Student: The target is a polymerase beta nucleotidyltransferase domain-containing protein from a Spirochaetota bacterium.

Target sequence: MSVDFGVDMKKVREFLKGKTEKRRLLLDERYERACRDFESIAGRVADELNPVRIYQWGSLLDRRRFSEISDIDIAVEGLNGPEEYFRTVGIAMDISSLPVDVVEMEKIPSDIADRIRKKGRIVYERKDQ

Starting minibinder: MELSDIMLEFFREILRAAPDDEKIKKLLRRFIRILRSRGYSAKSIIRALRIVFRYALQVNPDLDPDEMEEILKEAEELVKSQ

Here is the predicted structure of the unmutated complex.
Amino acid sequence: MSVDFGVDMKKVREFLKGKTEKRRLLLDERYERACRDFESIAGRVADELNPVRIYQWGSLLDRRRFSEISDIDIAVEGLNGPEEYFRTVGIAMDISSLPVDVVEMEKIPSDIADRIRKKGRIVYERKDQ
Amino acid sequence: MELSDIMLEFFREILRAAPDDEKIKKLLRRFIRILRSRGYSAKSIIRALRIVFRYALQVNPDLDPDEMEEILKEAEELVKSQ
């Protein structure tokens, strides 16, 4: 059965609806994978490095803002020097094939750090003893 | 040697070479060669390069962001040309 590519606008609209639905499903799958990968990365960073805090922020907080080009955004507070920073990056790259953006709360511009504190989600906080 | 260790060493070498762009370009070519010999994909090499340079720019005010971006773009083309 061949598709009729004449100027039948009903068939053109149905074709475009199918492409839109397929794109939506792929984006849903990408979002769900990004959420799982984030949780895995945060868990391993907490276990190996015990930083002061780990934040989830950016488009991962709101599915409606997550796109095909969105990063997994992770903010970390209390890493000890470049060794721990690059170890965090290594953990992220081992776990996820998606782009992961690791930022240190102490090194980013203060207005961005303030936004993460206000709108981000704390997913790990080191306990005082 | 894990990727995180290789990236940390490259970061430290960039800091020691700064602000000498020719030394940084030489280090970058060596870094690419090492990662290729370890089997890393072009995509992973490019990600690692960008991560190291961004971190170096955050901690070393002597690095010029525009010069570093030009160096990175040349390196990315080298990696893509395989």
């Amino acid at each position: 059965m061949s598709v009729d590519f004449g100027v039948d606008m009903k068939k053109v609209r149905e074709f475009l609806k199918g492409k839109t639905e397929k794109r939506r499903l792929l984006l849903d799958e990408r979002y769900e994978r990004a959420c799982r990968d984030f949780e895995s990365i945060a868990g391993r960073v907490a276990d190996e490095l015990n930083p002061v805090r780990i934040y989830q922020w950016g488009s991962l907080l709101d599915r409606r803002r997550f796109s095909e080009i969105s990063d997994i955004d992770i903010a970390v507070e209390g890493l000890n020097g470049p060794e721990e920073y690059f170890r965090t990056v290594g953990i992220a790259m081992d776990i996820s094939s998606l782009p992961v953006d690791v930022v240190e709360m102490e090194k980013i511009p203060s207005d961005i750090a303030d936004r993460i504190r206000k709108k981000g989600r704390i997913v790990y906080e080191r306990k005082d003893q | 040697m894990e990727l995180s260790d290789i990236m940390l060493e490259f970061f430290r070498e960039i800091l020691r070479a700064a602000p000498d762009d020719e030394k940084i370009k030489k280090l970058l070519r060596r870094f690419i060669r090492i990662l290729r010999s370890r089997g890393y994909s072009a995509k992973s090499i490019i990600r690692a390069l960008r991560i190291v340079f961004r971190y170096a720019l955050q901690v070393n005010p002597d690095l010029d962001p525009d010069e570093m971006e030009e160096i990175l773009k040349e390196a990315e083309e080298l990696v893509k040309s395989q």

All structures and binding effects here are predictions, not measurements, and may be mistaken.

The first mutant is M7L+Y55K. The binder's Met7 rests against target Phe86 and Val89, while its Tyr55 touches target Pro82, Tyr85, Phe86 and Lys107 and hydrogen-bonds to Glu104. What happens?

Tutor: It is predicted to bind better and becomes the best design so far. Leu7 keeps the methionine's partners. Lys55 lies along target Tyr85 and Phe86 and forms a salt bridge with Glu104. That pairing may outweigh the like charge of nearby target Lys107, though either mutation could supply the gain.

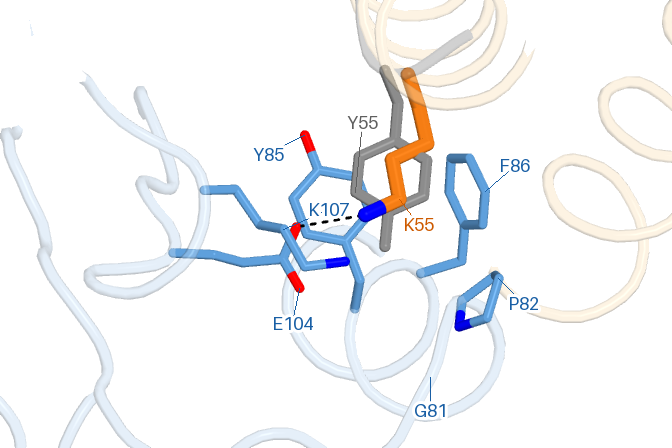
Y55K near target Tyr85, Phe86, Glu104 and Lys107, with the old side chain gray, the new one orange and target residues blue. Each close-up shows one of several predicted models, with close polar atoms joined by dashes; a bond that most other predictions lack is treated as absent in the text.

Student: What about S4M+R47K+K55L? Ser4 now touches target Arg87, Arg47 touches target Pro99, and Lys55 has its bridge to Glu104.

Tutor: This mutant is computed to be strongly unfavorable, with no reliable bound arrangement to inspect. Leucine cannot pair with target Glu104, which is one possible cause among the three mutations.

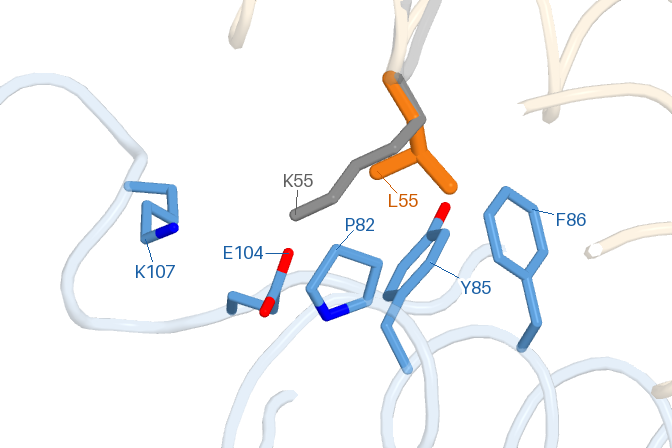
K55L laid onto the earlier design's pose, near target Tyr85, Phe86 and Glu104.

Student: Next is S4G+I51L+V59D. Ser4 still meets target Arg87. In helix 3, Ile51 sits against target Tyr85 and Val89, and Val59 has no lasting partner.

Tutor: It outperforms in silico, so all three mutations carry forward. Gly4 only grazes the target, Leu51 keeps Val89, and Asp59 forms a salt bridge with target Lys107. Arg54 also gains a hydrogen bond to the backbone of target Val102. The added polar contacts plausibly help, but no mutation is tested alone.

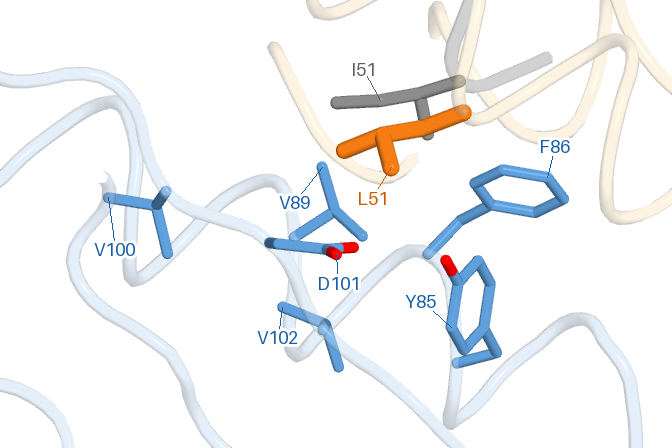
I51L among target Tyr85, Phe86, Val89 and Val102.

Student: How does L7P+K55R fare? Leu7 covers target Phe86 and Val89, and Lys55 runs past target Pro82, Tyr85 and Phe86 to Glu104.

Tutor: It is predicted to bind more weakly. Arg55 preserves the salt bridge, but Pro7 loses target Val89. Proline also lacks the backbone hydrogen a helix needs, so it may disturb helix 1. The arginine's own effect stays unclear.

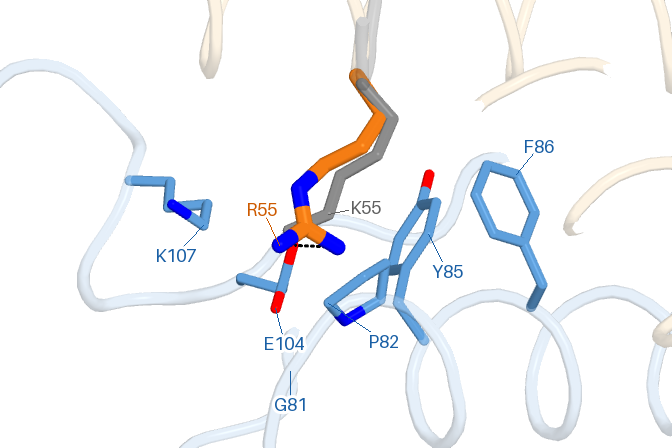
K55R beside target Tyr85, Phe86, Glu104 and Lys107.

Student: And L7Y+R54K? Leu7 has those same two partners, while Arg54 pairs with target Asp101 and hydrogen-bonds to the Val102 backbone.

Tutor: The mutant underperforms in silico. Tyr7 adds a contact with target Met93, but Lys54 hardly reaches Asp101 and loses the backbone bond. Arginine's longer, forked end can probably serve both partners where lysine cannot. The tyrosine's bulk may also shift the fit.

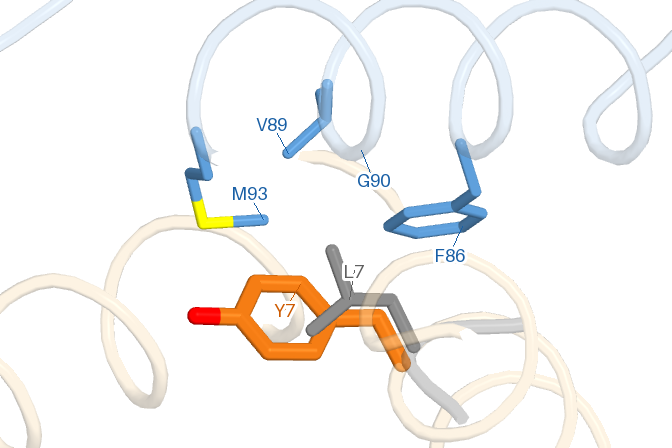
Position 7 in L7Y, facing target Phe86, Val89, Gly90 and Met93.

Student: Consider L3K+K55F. Leu3, in helix 1, lies over target Gly90 and Met93, and Lys55 bridges to target Glu104.

Tutor: It is predicted to bind much worse, and the model finds no trustworthy placement for it. One mutation puts a charge on a nonpolar patch and the other removes a charge pair, so either could be responsible.

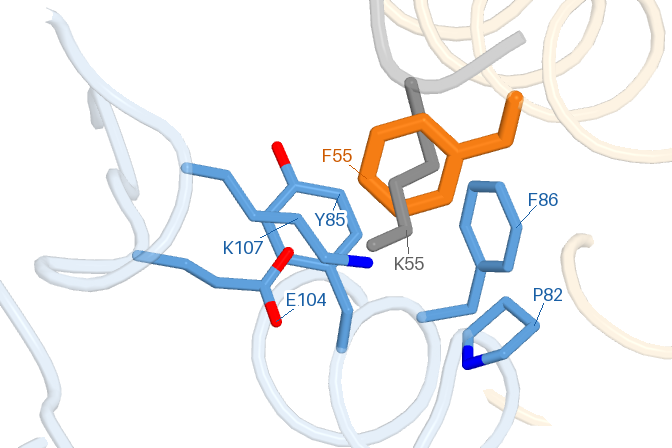
K55F near target Pro82, Tyr85, Phe86 and Glu104.

Student: What does S44T+R47E+A48F do in helix 3? Ser44 brushes target Met93, Ala48 rests on it, and Arg47 now forms a salt bridge with target Asp71.

Tutor: The combination is computed to be unfavorable. Phe48 still meets Met93, but Thr44 and Glu47 hold no stable contacts, and Arg54 loses its backbone bond. Charge reversal is a likely cost, since glutamate would be repelled by target Asp71 and Asp101.

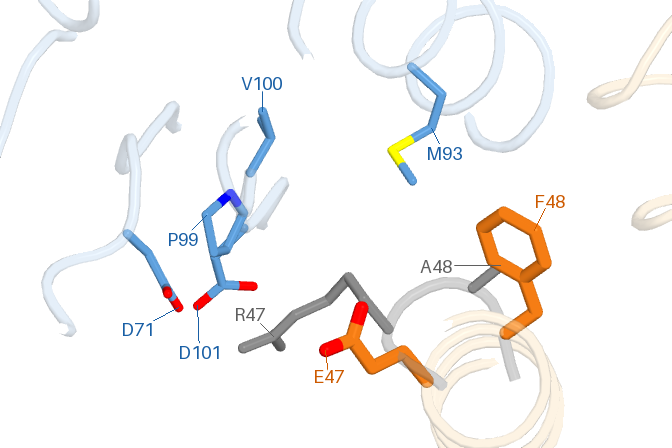
R47E and A48F near target Asp71, Met93 and Asp101.

Student: M1V+Y40F changes two loop residues. Met1 makes no steady contact, and Tyr40 hydrogen-bonds to target Asp94. Does that matter?

Tutor: Predicted binding is about the same, so neither is kept. Val1 stays free of the target. Phe40, lacking the hydroxyl, trades the hydrogen bond for contact with target Met93, perhaps an even exchange.

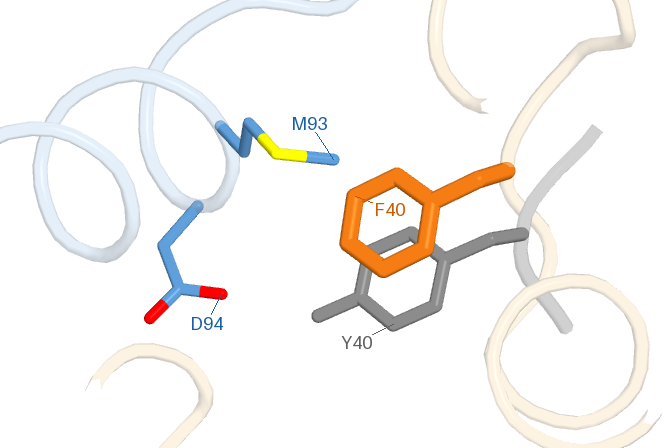
Y40F beside target Met93 and Asp94.

Student: Then V52F+Q58D? Val52 leans on target Phe86, and Gln58 skims target Glu104 and Lys107.

Tutor: This one is predicted to bind worse. Phe52 gains no new partner for its extra size. Asp58 touches target Lys107 but brings a negative charge close to Glu104. Repulsion there, or crowding at Phe86, could explain the drop.

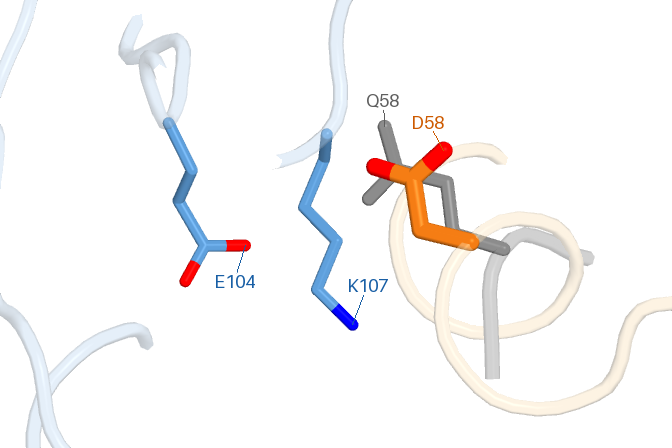
Q58D with target Glu104 and Lys107.

Student: How about L3N+R54Y+Q58E? Leu3 covers target Gly90 and Met93, Arg54 holds target Asp101 and Val102, and Gln58 has only its light contacts.

Tutor: It underperforms by a wide margin in silico. Asn3 hydrogen-bonds to target Asp94, and Glu58 bridges to target Lys107, though it sits near Glu104. Tyr54 has no steady partner. The new polar contacts apparently cannot make up for what is lost, probably including arginine's double hold.

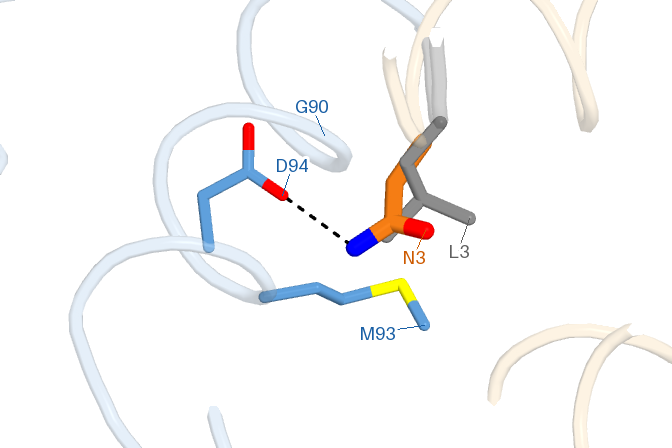
L3N near target Gly90, Met93 and Asp94.

Student: Now take F11Y+Y40R. Phe11, in helix 1, sits against target Pro82 and Phe86, and Tyr40 has its hydrogen bond to target Asp94.

Tutor: It is predicted to bind more tightly and becomes the best design so far. Tyr11 keeps both ring contacts. Arg40 forms a salt bridge with Asp94 and a hydrogen bond to the backbone of target Met93, while Arg47 gains one to the backbone of target Val100. Another arginine engaging both an acid and the backbone is an appealing explanation, although Tyr11 may contribute.

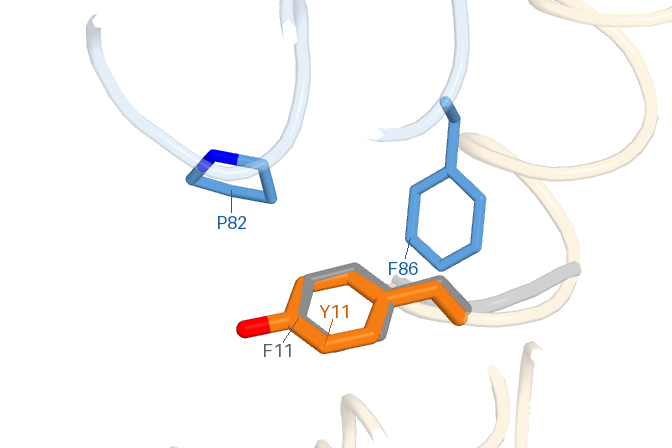
F11Y against target Pro82 and Phe86.

Student: What follows from L8I+R54Y+K55N? Leu8 spans target Pro82, Glu83 and Phe86. Arg54 and Lys55 pair with target Asp101 and Glu104, respectively.

Tutor: The computed effect is very unfavorable. Ile8 retains only Glu83, Tyr54 has no lasting contact, and Asn55 keeps only Phe86. The salt bridges from Arg40 and Asp59 vanish too, suggesting that the damage spreads across the interface.

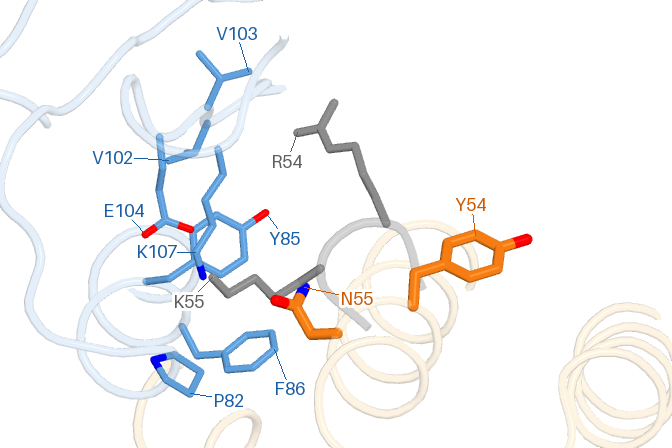
K55N and R54Y near target Phe86, Val102, Glu104 and Lys107.

Student: And L8W+R47Y? Leu8 has those three partners. Arg47 bridges to target Asp71, touches Met93 and bonds to the Val100 backbone.

Tutor: It is predicted to bind more weakly. Trp8 meets the same target residues as leucine. Tyr47 keeps the backbone bond but gives up Asp71 and Met93, and Arg54 loses its bond to target Val102. A neutral ring seems an incomplete substitute for arginine, though tryptophan's size could also matter.

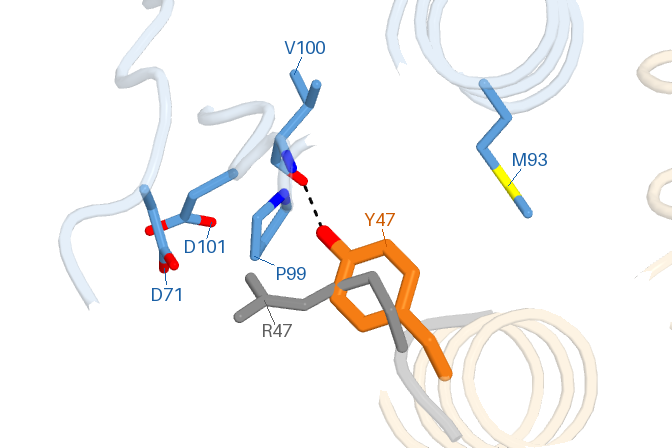
R47Y near target Asp71, Met93 and Val100.

Student: Next comes L8V+R54Y+D59Q. Leu8 touches target Pro82, Glu83 and Phe86, Arg54 holds target Asp101 and Val102, and Asp59 pairs with target Lys107.

Tutor: This mutant is predicted to bind far worse. Val8 no longer reaches Pro82, and neither Tyr54 nor Gln59 keeps a stable contact. Arg47 also lets go of target Asp71. Losing three salt bridges probably accounts for much of the decline.

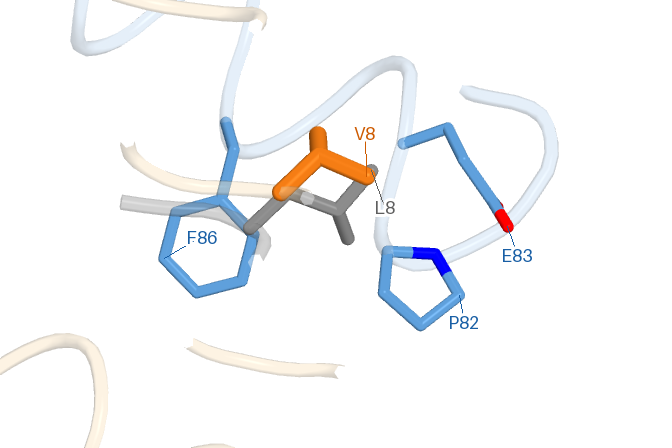
L8V facing target Pro82, Glu83 and Phe86.

Student: What about R47K+K55I? Arg47 engages target Asp71, Met93 and Val100, and Lys55 crosses the target's aromatic pair to reach Glu104.

Tutor: It underperforms in silico. Lys47 bridges to both target Asp71 and Asp101, but lacks the backbone bond. Ile55 still touches target Tyr85 and Phe86, yet cannot pair with Glu104, and Asp59 loses target Lys107. This suggests that nonpolar contact alone is not enough at position 55, though Lys47 may share the cost.

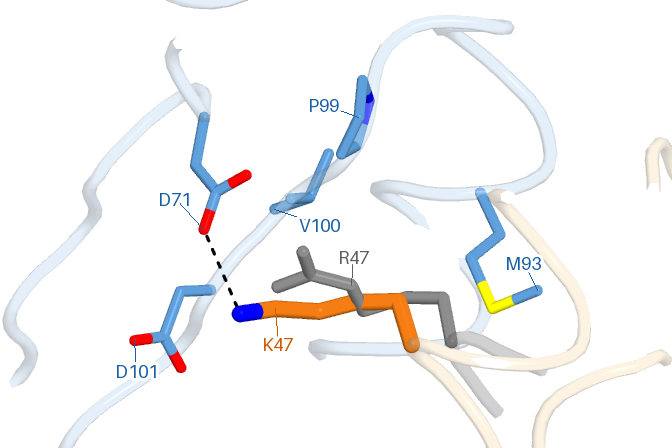
R47K near target Asp71, Val100 and Asp101.

Student: How does A48V+V52M compare? Ala48 rests on target Met93, and Val52 on target Phe86.

Tutor: It comes out roughly level in silico and is not carried forward. Both new side chains keep the same partners. These positions seem to accept somewhat larger nonpolar groups without benefiting from them.

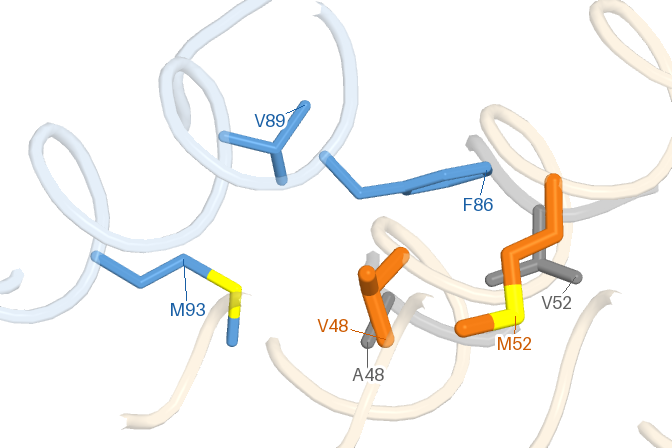
A48V and V52M near target Phe86, Val89 and Met93.

Student: And S44T+A48Y? Ser44 only just reaches target Met93, where Ala48 also sits.

Tutor: Predicted binding changes little, and the best design so far stands. Thr44 makes no steady contact. Tyr48 touches target Val89 and Met93 and hydrogen-bonds to the Val100 backbone. However, Leu7 loses Val89 and Arg40 loses its backbone bond, so gains and losses may cancel. It also suggests that a ring at 48 does not, by size alone, explain the earlier result with Phe48.

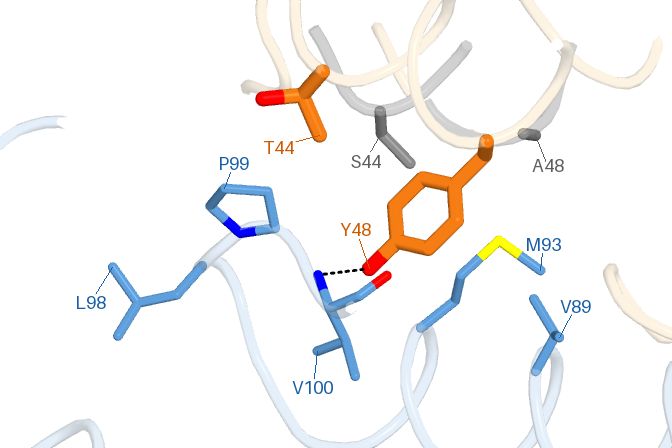
A48Y and S44T near target Val89, Met93 and Val100.

Student: What happens with L8V+R54I? Leu8 contacts target Pro82, Glu83 and Phe86, and Arg54 holds target Asp101 and Val102.

Tutor: It is computed to be highly unfavorable. Val8 keeps all three partners this time, whereas Ile54 has no stable contact. That points toward the loss of Arg54, consistent with every other replacement there, although valine is never tested alone.

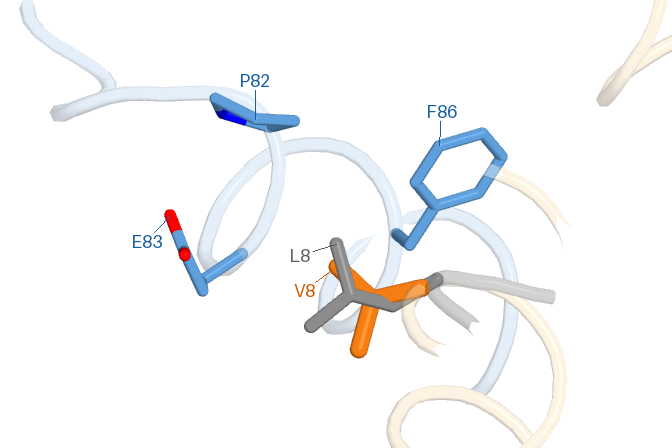
L8V beside target Pro82, Glu83 and Phe86.

Student: Which design is best overall, and what does this target want?

Tutor: The best is the F11Y+Y40R mutant, which also carries S4G, M7L, I51L, Y55K and V59D. It is predicted to bind far better than the start, with a confidently modelled interface.

Final sequence: MELGDILLEFYREILRAAPDDEKIKKLLRRFIRILRSRGRSAKSIIRALRLVFRKALQDNPDLDPDEMEEILKEAEELVKSQ

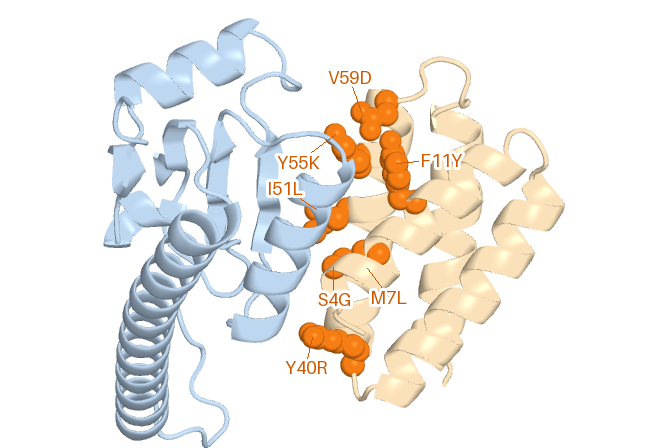
The final complex, with the target pale blue, the binder pale orange and side chains that differ from the start as orange spheres.

Tutor: The predictions favor a nonpolar center edged with matched charges. Binder Leu3, Leu7, Leu8, Tyr11, Ala48, Leu51 and Val52 cover the target helix around Pro82, Phe86, Val89 and Met93. Moderate aliphatic side chains suit most of these sites, with a ring at 11. Extra bulk at 7, 8, 48 or 52 brings no predicted gain.

Around that center, they favor arginines at 40, 47 and 54, each pairing with a target acid (Asp94, Asp71 and Asp101, respectively) while hydrogen-bonding to the target backbone. The case is strongest for Arg54. Position 55 appears to suit lysine, whose chain lies along the target's aromatic rings and whose tip reaches Glu104, and position 59 an acid facing target Lys107.

With the caution that mutations always come in groups, the predictions argue against replacing Arg54, neutralizing Lys55, removing or reversing the charge at 47, and placing a polar residue at 3, proline at 7 or an acid at 58 beside target Glu104.